# Reading a minibinder's interface with a DUF3990 protein

The target is a bacterial DUF3990 domain-containing protein, possibly just one domain of it: MTGSYKLSPLIGFHGCERDVAERVFAGETHLNSSENDYDWLGSGIYFWVDSYERAIDWARSSKKIKDPYVVGAFIDPGYCLNLTDFGVNDELKRAFSLLKSTFDCAGESLPKNSTSHHNTLMVRRLDCAVINYLHQLRDEQDLSAFNTVYGVFEEGDSLFEGSALKERTHVQIAVRTPASILGYFRPQQLSNY

The starting design is a minibinder of 63 residues: MSDDRSRWFKRIKYDREGDKIRIEFQYYDDDGDPRIETVTFDVDPDDELEQEILEEIRELFED

The predicted pose of the binder on its target:
Amino acid sequence: MTGSYKLSPLIGFHGCERDVAERVFAGETHLNSSENDYDWLGSGIYFWVDSYERAIDWARSSKKIKDPYVVGAFIDPGYCLNLTDFGVNDELKRAFSLLKSTFDCAGESLPKNSTSHHNTLMVRRLDCAVINYLHQLRDEQDLSAFNTVYGVFEEGDSLFEGSALKERTHVQIAVRTPASILGYFRPQQLSNY
Amino acid sequence: MSDDRSRWFKRIKYDREGDKIRIEFQYYDDDGDPRIETVTFDVDPDDELEQEILEEIRELFED
């Protein structure tokens, strides 16, 4: 069985406009799903796992956000497409192979990764397309749908000379089933430690 | 229309009635409204590669 149910509940952070965050905290609305062609984990509600700082940095860098803010969330990953699990690789490869073969026969070019950046994130159009197609294939075969997609993305230059650490490495979870969001909270910075 | 910057993949559909495969793309028109563009390809009964792809797709969509 592809995927994992063993991930512990997570804390995620979502960068957004302050008035959106305030409406979410008031219970007036839910966070919106992202369906952009550059959202590398496919369509879903995106969170940086554990990193308030990455979420606020992204929000501050966005040309579309005038008053940057962050929504915290408690997330139960449920049935998770965990890209760090070797056990998911074969299903992803099969989705890619069928997508590529179909595009080749139709005379169409596949999307390409890393041709531009959006708000300091590298664009991953190929990965997005493959993951979204994987979900379609599962739905068409009446297989269980993933509730979430979880991935680690190494980005940027080496953190320091000779390092294997990268300066913009991040962990994201894309929530496909809104019920996986157990609750929202207002992030608070504790006093200086 | 260039396929690399102005439209993106949404889904693949199989049309049983005509043995057609449809690739759907989304794009935004000049007014910023979302639109769907469909590329349809008829499976050539004599092309071995196309028949292999059709068989894989049919297996996925069988009841």

The site lies mainly on the target's helices, spanning L98 to A106 and R125 to Q141, with loop residues E35, D37 and E108 nearby. The binder meets it with three strands, a helix and a loop. All structures and binding outcomes here are computed, and none is measured. Each variant is compared with the template, meaning the best design so far.

## D3A

What happens when an early binder loop loses a negative charge? D3A is predicted to be harmless, with no real gain. Neither side chain keeps steady contact with the target. Binder K10 gains a salt bridge to target E35, to no evident benefit, and the template stays.

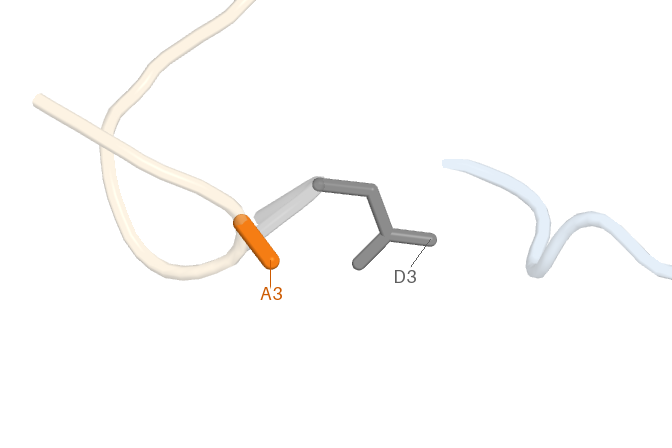
D3A with the old side chain overlaid in gray and the new one in orange; target residues, blue in these close-ups, are too distant to draw. Each close-up shows one of several predicted models, with close polar atoms joined by dashes; the discussion ignores those that don't recur across predictions.

## F9K

Can lysine replace phenylalanine on the binder's first strand? F9K is predicted to be very harmful. F9 nestles among target L99, F103, A129 and Y133, whereas the lysine variant cannot be placed reliably on the target. This greasy patch probably needs the ring and offers a charge little compensation.

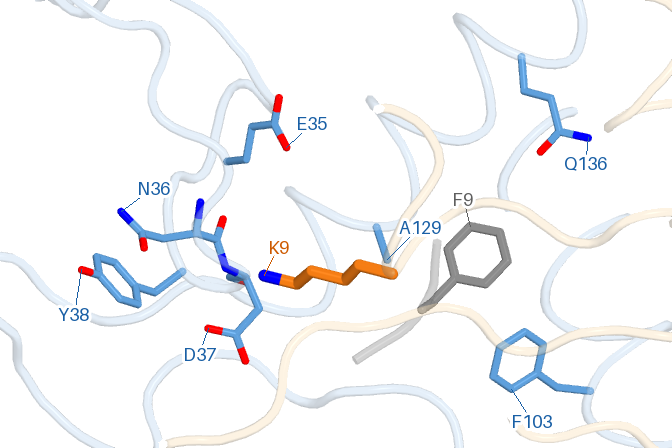
F9K laid onto the template's pose, with target residues including F103, A129 and Q136.

## R5Y

What does an aromatic ring do in the early loop? The prediction for R5Y is neutral. Tyrosine, like the arginine before it, has no lasting partner on the target. Binder W8 and K10 both pick up target E35, but the template is unchanged.

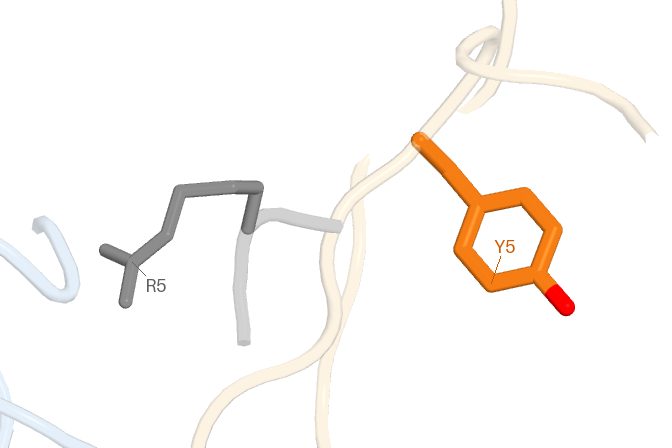
R5Y, old and new overlaid, with no target residue near enough to draw.

## L60K

How does the binder's helix take a charge at position 60? L60K comes out as harmless in the prediction, though no improvement. Leucine rests against target L137 and Q141, and lysine keeps only Q141. The position may be exposed enough for the charge to stay in water. The template retains leucine.

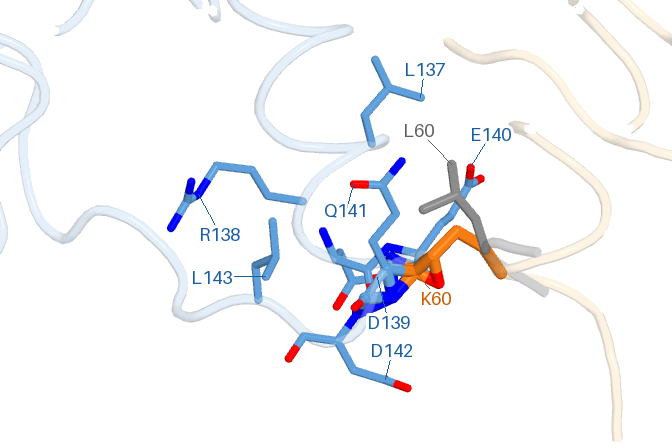
L60K, old and new overlaid, beside target L137, E140 and Q141.

## L60V

And valine at the same position? L60V is predicted to be helpful. Valine preserves leucine's contacts with target L137 and Q141 and also meets E140. Its shorter, branched shape plausibly lets the helices sit more snugly together. This variant becomes the template.

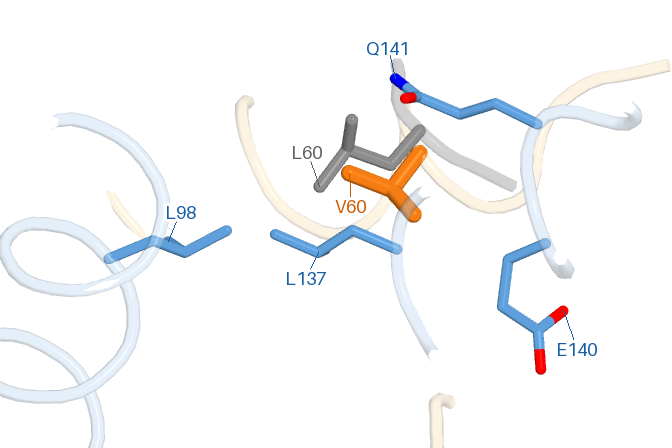
L60V among target L98, L137, E140 and Q141.

## I53T

What follows from putting a hydroxyl on the binder's helix at position 53? I53T is predicted to be very helpful. Isoleucine lies against target S101 and C105. Threonine keeps both, reaches T102 and forms a hydrogen bond with S101. The likely advantage is a similar branched shape that also satisfies a polar neighbour. The template now carries I53T+L60V.

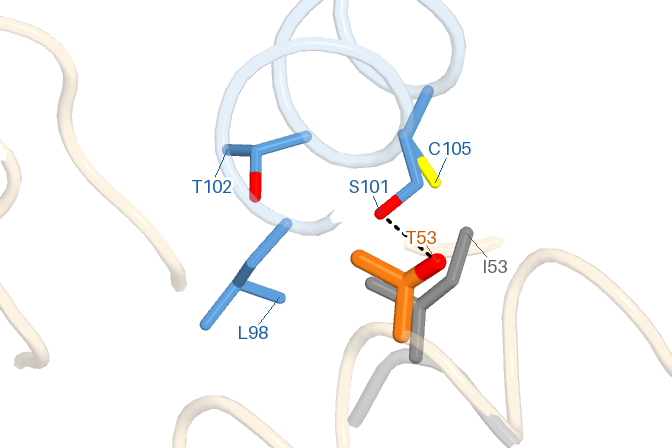
I53T beside target L98, S101, T102 and C105.

## K20I

Does it matter if a lysine on the second strand turns hydrophobic? K20I is predicted to be harmful and is dropped. Neither residue steadily touches the target, and the only new contact is between binder F41 and target T102. The contacts do not explain this loss.

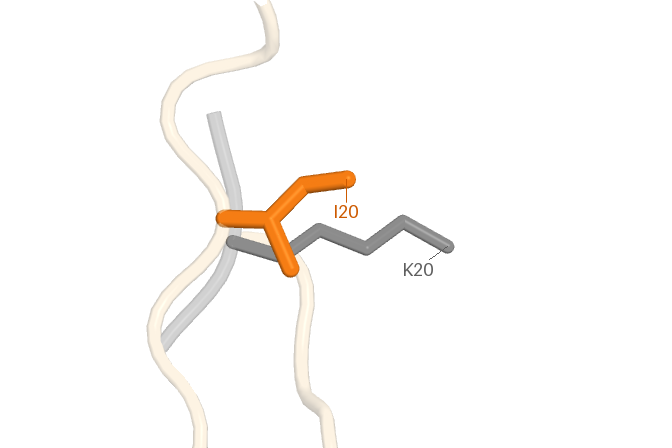
K20I, with no target residue within drawing range.

## D4R

What about reversing a charge in the early loop? D4R makes no appreciable predicted difference, so the template stands. Aspartate and arginine both lack a steady target contact here, which suggests that the charge has little to act on.

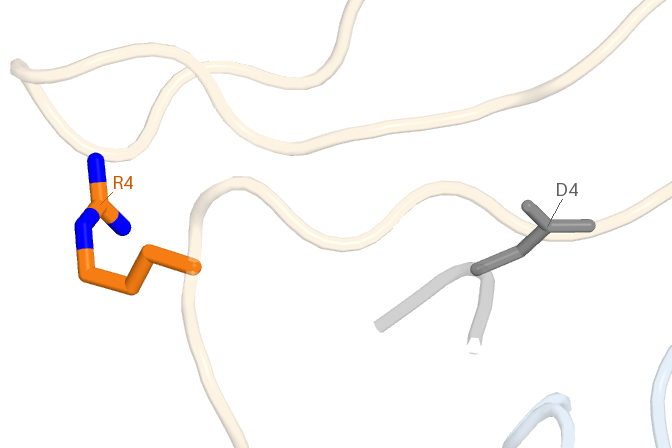
D4R, old and new overlaid, with no target residue close enough to show.

## R11K

Are arginine and lysine interchangeable on the first strand? At position 11 the prediction says no: R11K is very harmful. Both side chains lie against target Q136, so the contacts leave the result unexplained. Arginine's broad, flat tip may fit in a way that lysine's cannot, and R11 stays.

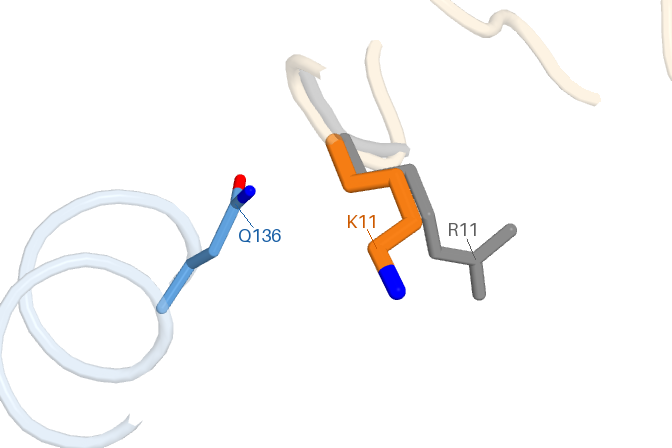
R11K next to target Q136.

## R7K

How does that exchange fare in the binder's loop? R7K, too, is predicted to be very harmful. R7 forms a salt bridge with target E108, while lysine merely grazes R125, and binder F25 loses E108 as well. Positive charge alone seems insufficient without arginine's reach and hydrogen-bonding geometry.

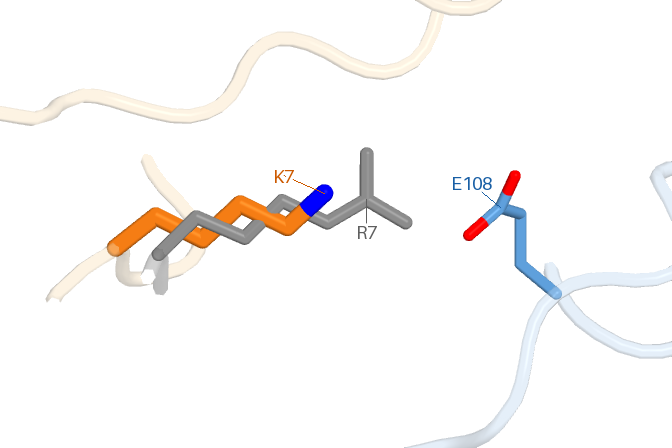
R7K with target E108.

## V60A

What if position 60 shrinks further? A large predicted loss makes V60A harmful. In the current template, valine sits against target L137 and E140, but alanine only brushes these and Q141. Since leucine and lysine also served here, though less well than valine, a lone methyl is probably too little to fill the space.

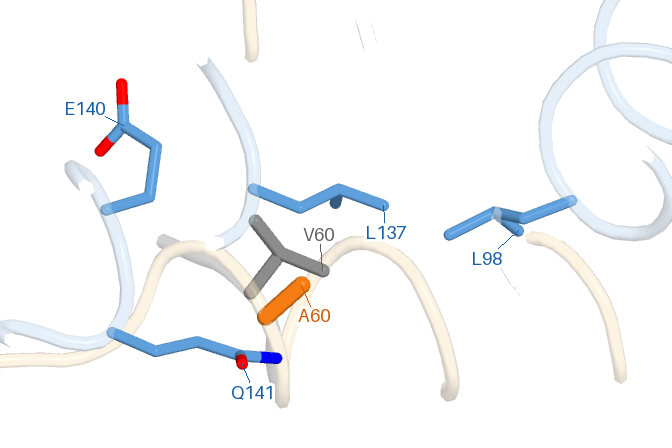
V60A among target L98, L137, E140 and Q141.

## R7Q

Can a neutral polar residue stand in at position 7? R7Q is predicted to be harmful, though less so than R7K. Glutamine gives up the salt bridge to target E108 and leans on R125, and binder W8 loses target D37. Meanwhile binder R5 takes over the bridge and S6 meets target P111, which may soften the loss. The template keeps R7.

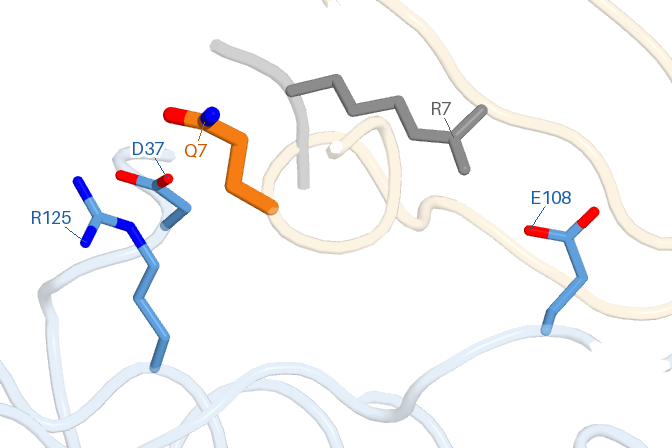
R7Q near target D37, E108 and R125.

## R5N

What does asparagine do at position 5? Modelling finds R5N harmless but no better, and it is not adopted. The template's R5 only skims target D37 and R125, and asparagine holds no steady contact. As with R5Y, this arginine appears dispensable while R7 is present.

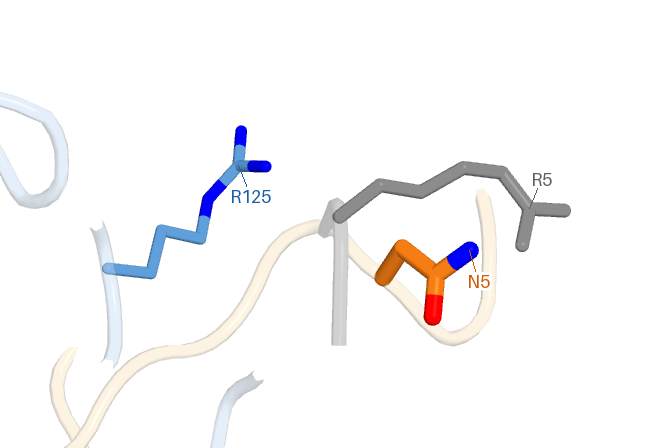
R5N near target R125.

## F61K

Could lysine serve near the end of the binder's helix, facing a glutamate? F61K is predicted to be severely harmful. F61 lies against target E140, but with lysine the complex has no dependable modelled arrangement. The ring may supply packing or support the binder's fold, and a nearby opposite charge does not guarantee a salt bridge.

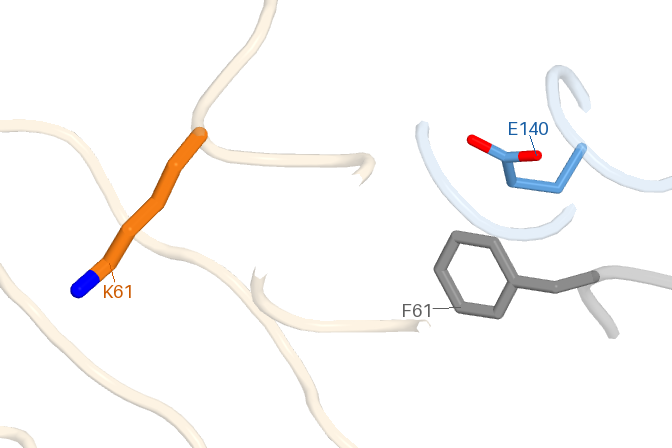
F61K laid onto the template's pose, beside target E140.

## F41D

How does the third strand respond to an acidic residue? The predicted effect of F41D is very harmful. F41 covers target C105 and A106, whereas aspartate finds no steady partner and the binder shifts. The R7 salt bridge, the T53 hydrogen bond and I23's contact with target F103 all disappear. New contacts, from W8 to target Y38 and D39 and from R7 through a backbone hydrogen bond to R125, do not compensate. A small charged group seems ill suited to this nonpolar spot.

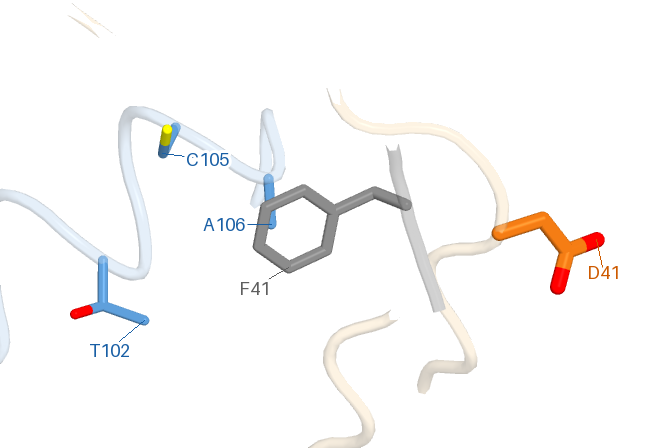
F41D facing target T102, C105 and A106.

## F41L

What if position 41 stays hydrophobic but loses its ring? F41L is also predicted to be harmful, though more mildly than F41D. Leucine retains the contacts with target C105 and A106. Phenylalanine's broader face presumably covers them better, and it remains in the template.

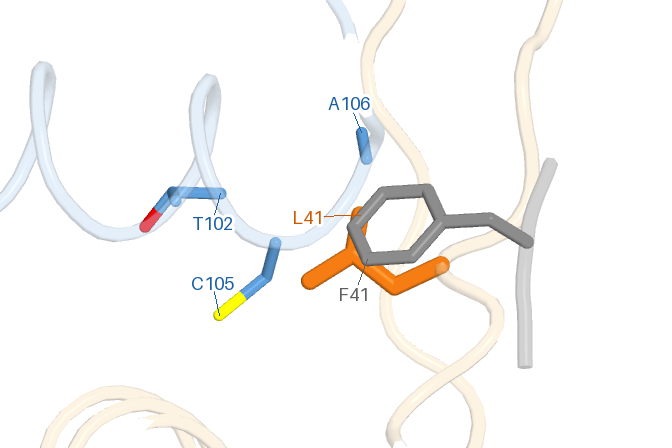
F41L facing target T102, C105 and A106.

## I12T

What does threonine do in place of the first strand's isoleucine? I12T is predicted to be very harmful. I12 presses against target T102 and Y133 and makes a backbone hydrogen bond with Q136, but with threonine the binder's placement becomes uncertain. The smaller, more polar side chain probably weakens the packing that holds this strand in position.

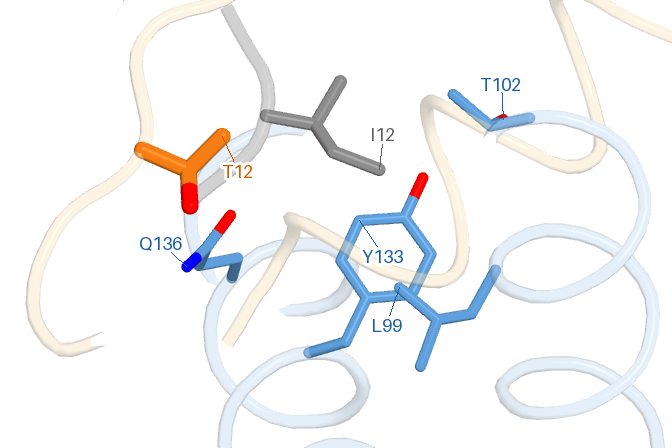
I12T laid onto the template's pose, with target L99, T102, Y133 and Q136.

## I57T

And the same exchange one helical turn beyond T53? I57T is harmful in the prediction and is not kept. Isoleucine rests on target L98, which threonine hardly reaches, and binder V60 trades target E140 for Q141. Unlike S101 opposite position 53, a leucine side chain offers no hydrogen bond, which likely explains the contrast.

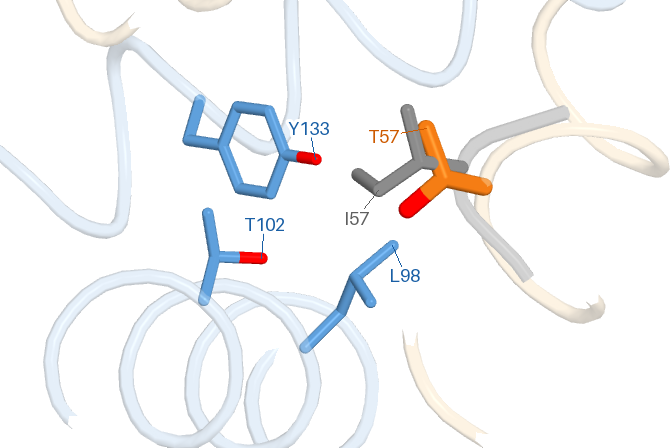
I57T near target L98, T102 and Y133.

## What the target wants

The best design overall is I53T+L60V, predicted to be far better than the start and modelled with a confident interface: MSDDRSRWFKRIKYDREGDKIRIEFQYYDDDGDPRIETVTFDVDPDDELEQETLEEIREVFED

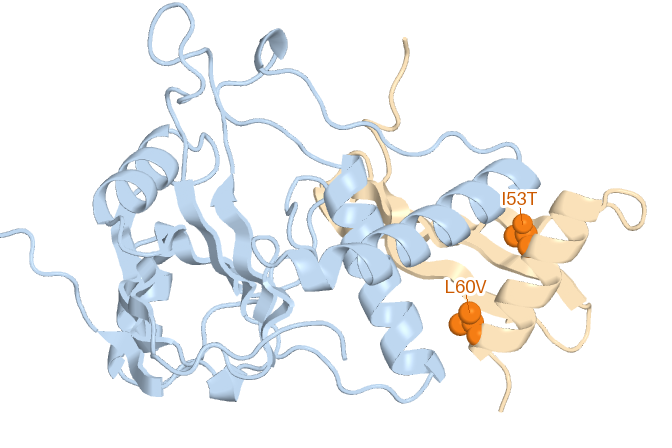
The final complex, with the target pale blue, the binder pale orange and the changed side chains as orange spheres.

The predictions favor substantial hydrophobic side chains on the binder's strands: F9 against target L99, F103, A129 and Y133, I12 against T102 and Y133, and F41 over C105 and A106. Binder I23 and F25 also meet target F103, though neither is varied here.

Along the binder's helix, they favor threonine at 53 for its hydrogen bond to target S101, isoleucine at 57 against L98, compact valine at 60 against L137 and E140, and phenylalanine at 61 beside E140. Arginine is preferred at 7, bridging to target E108, and at 11, beside Q136. Binder positions 3 to 5 tolerate the mutations tried but gain nothing.

The predictions argue against replacing F9, F41 or F61 with charged residues, shrinking position 60 to alanine, and treating lysine as arginine's equal. K20 is best left in place, for reasons the interface does not reveal. Above all, they discourage trading hydrophobic bulk for a hydroxyl unless the target offers it a partner.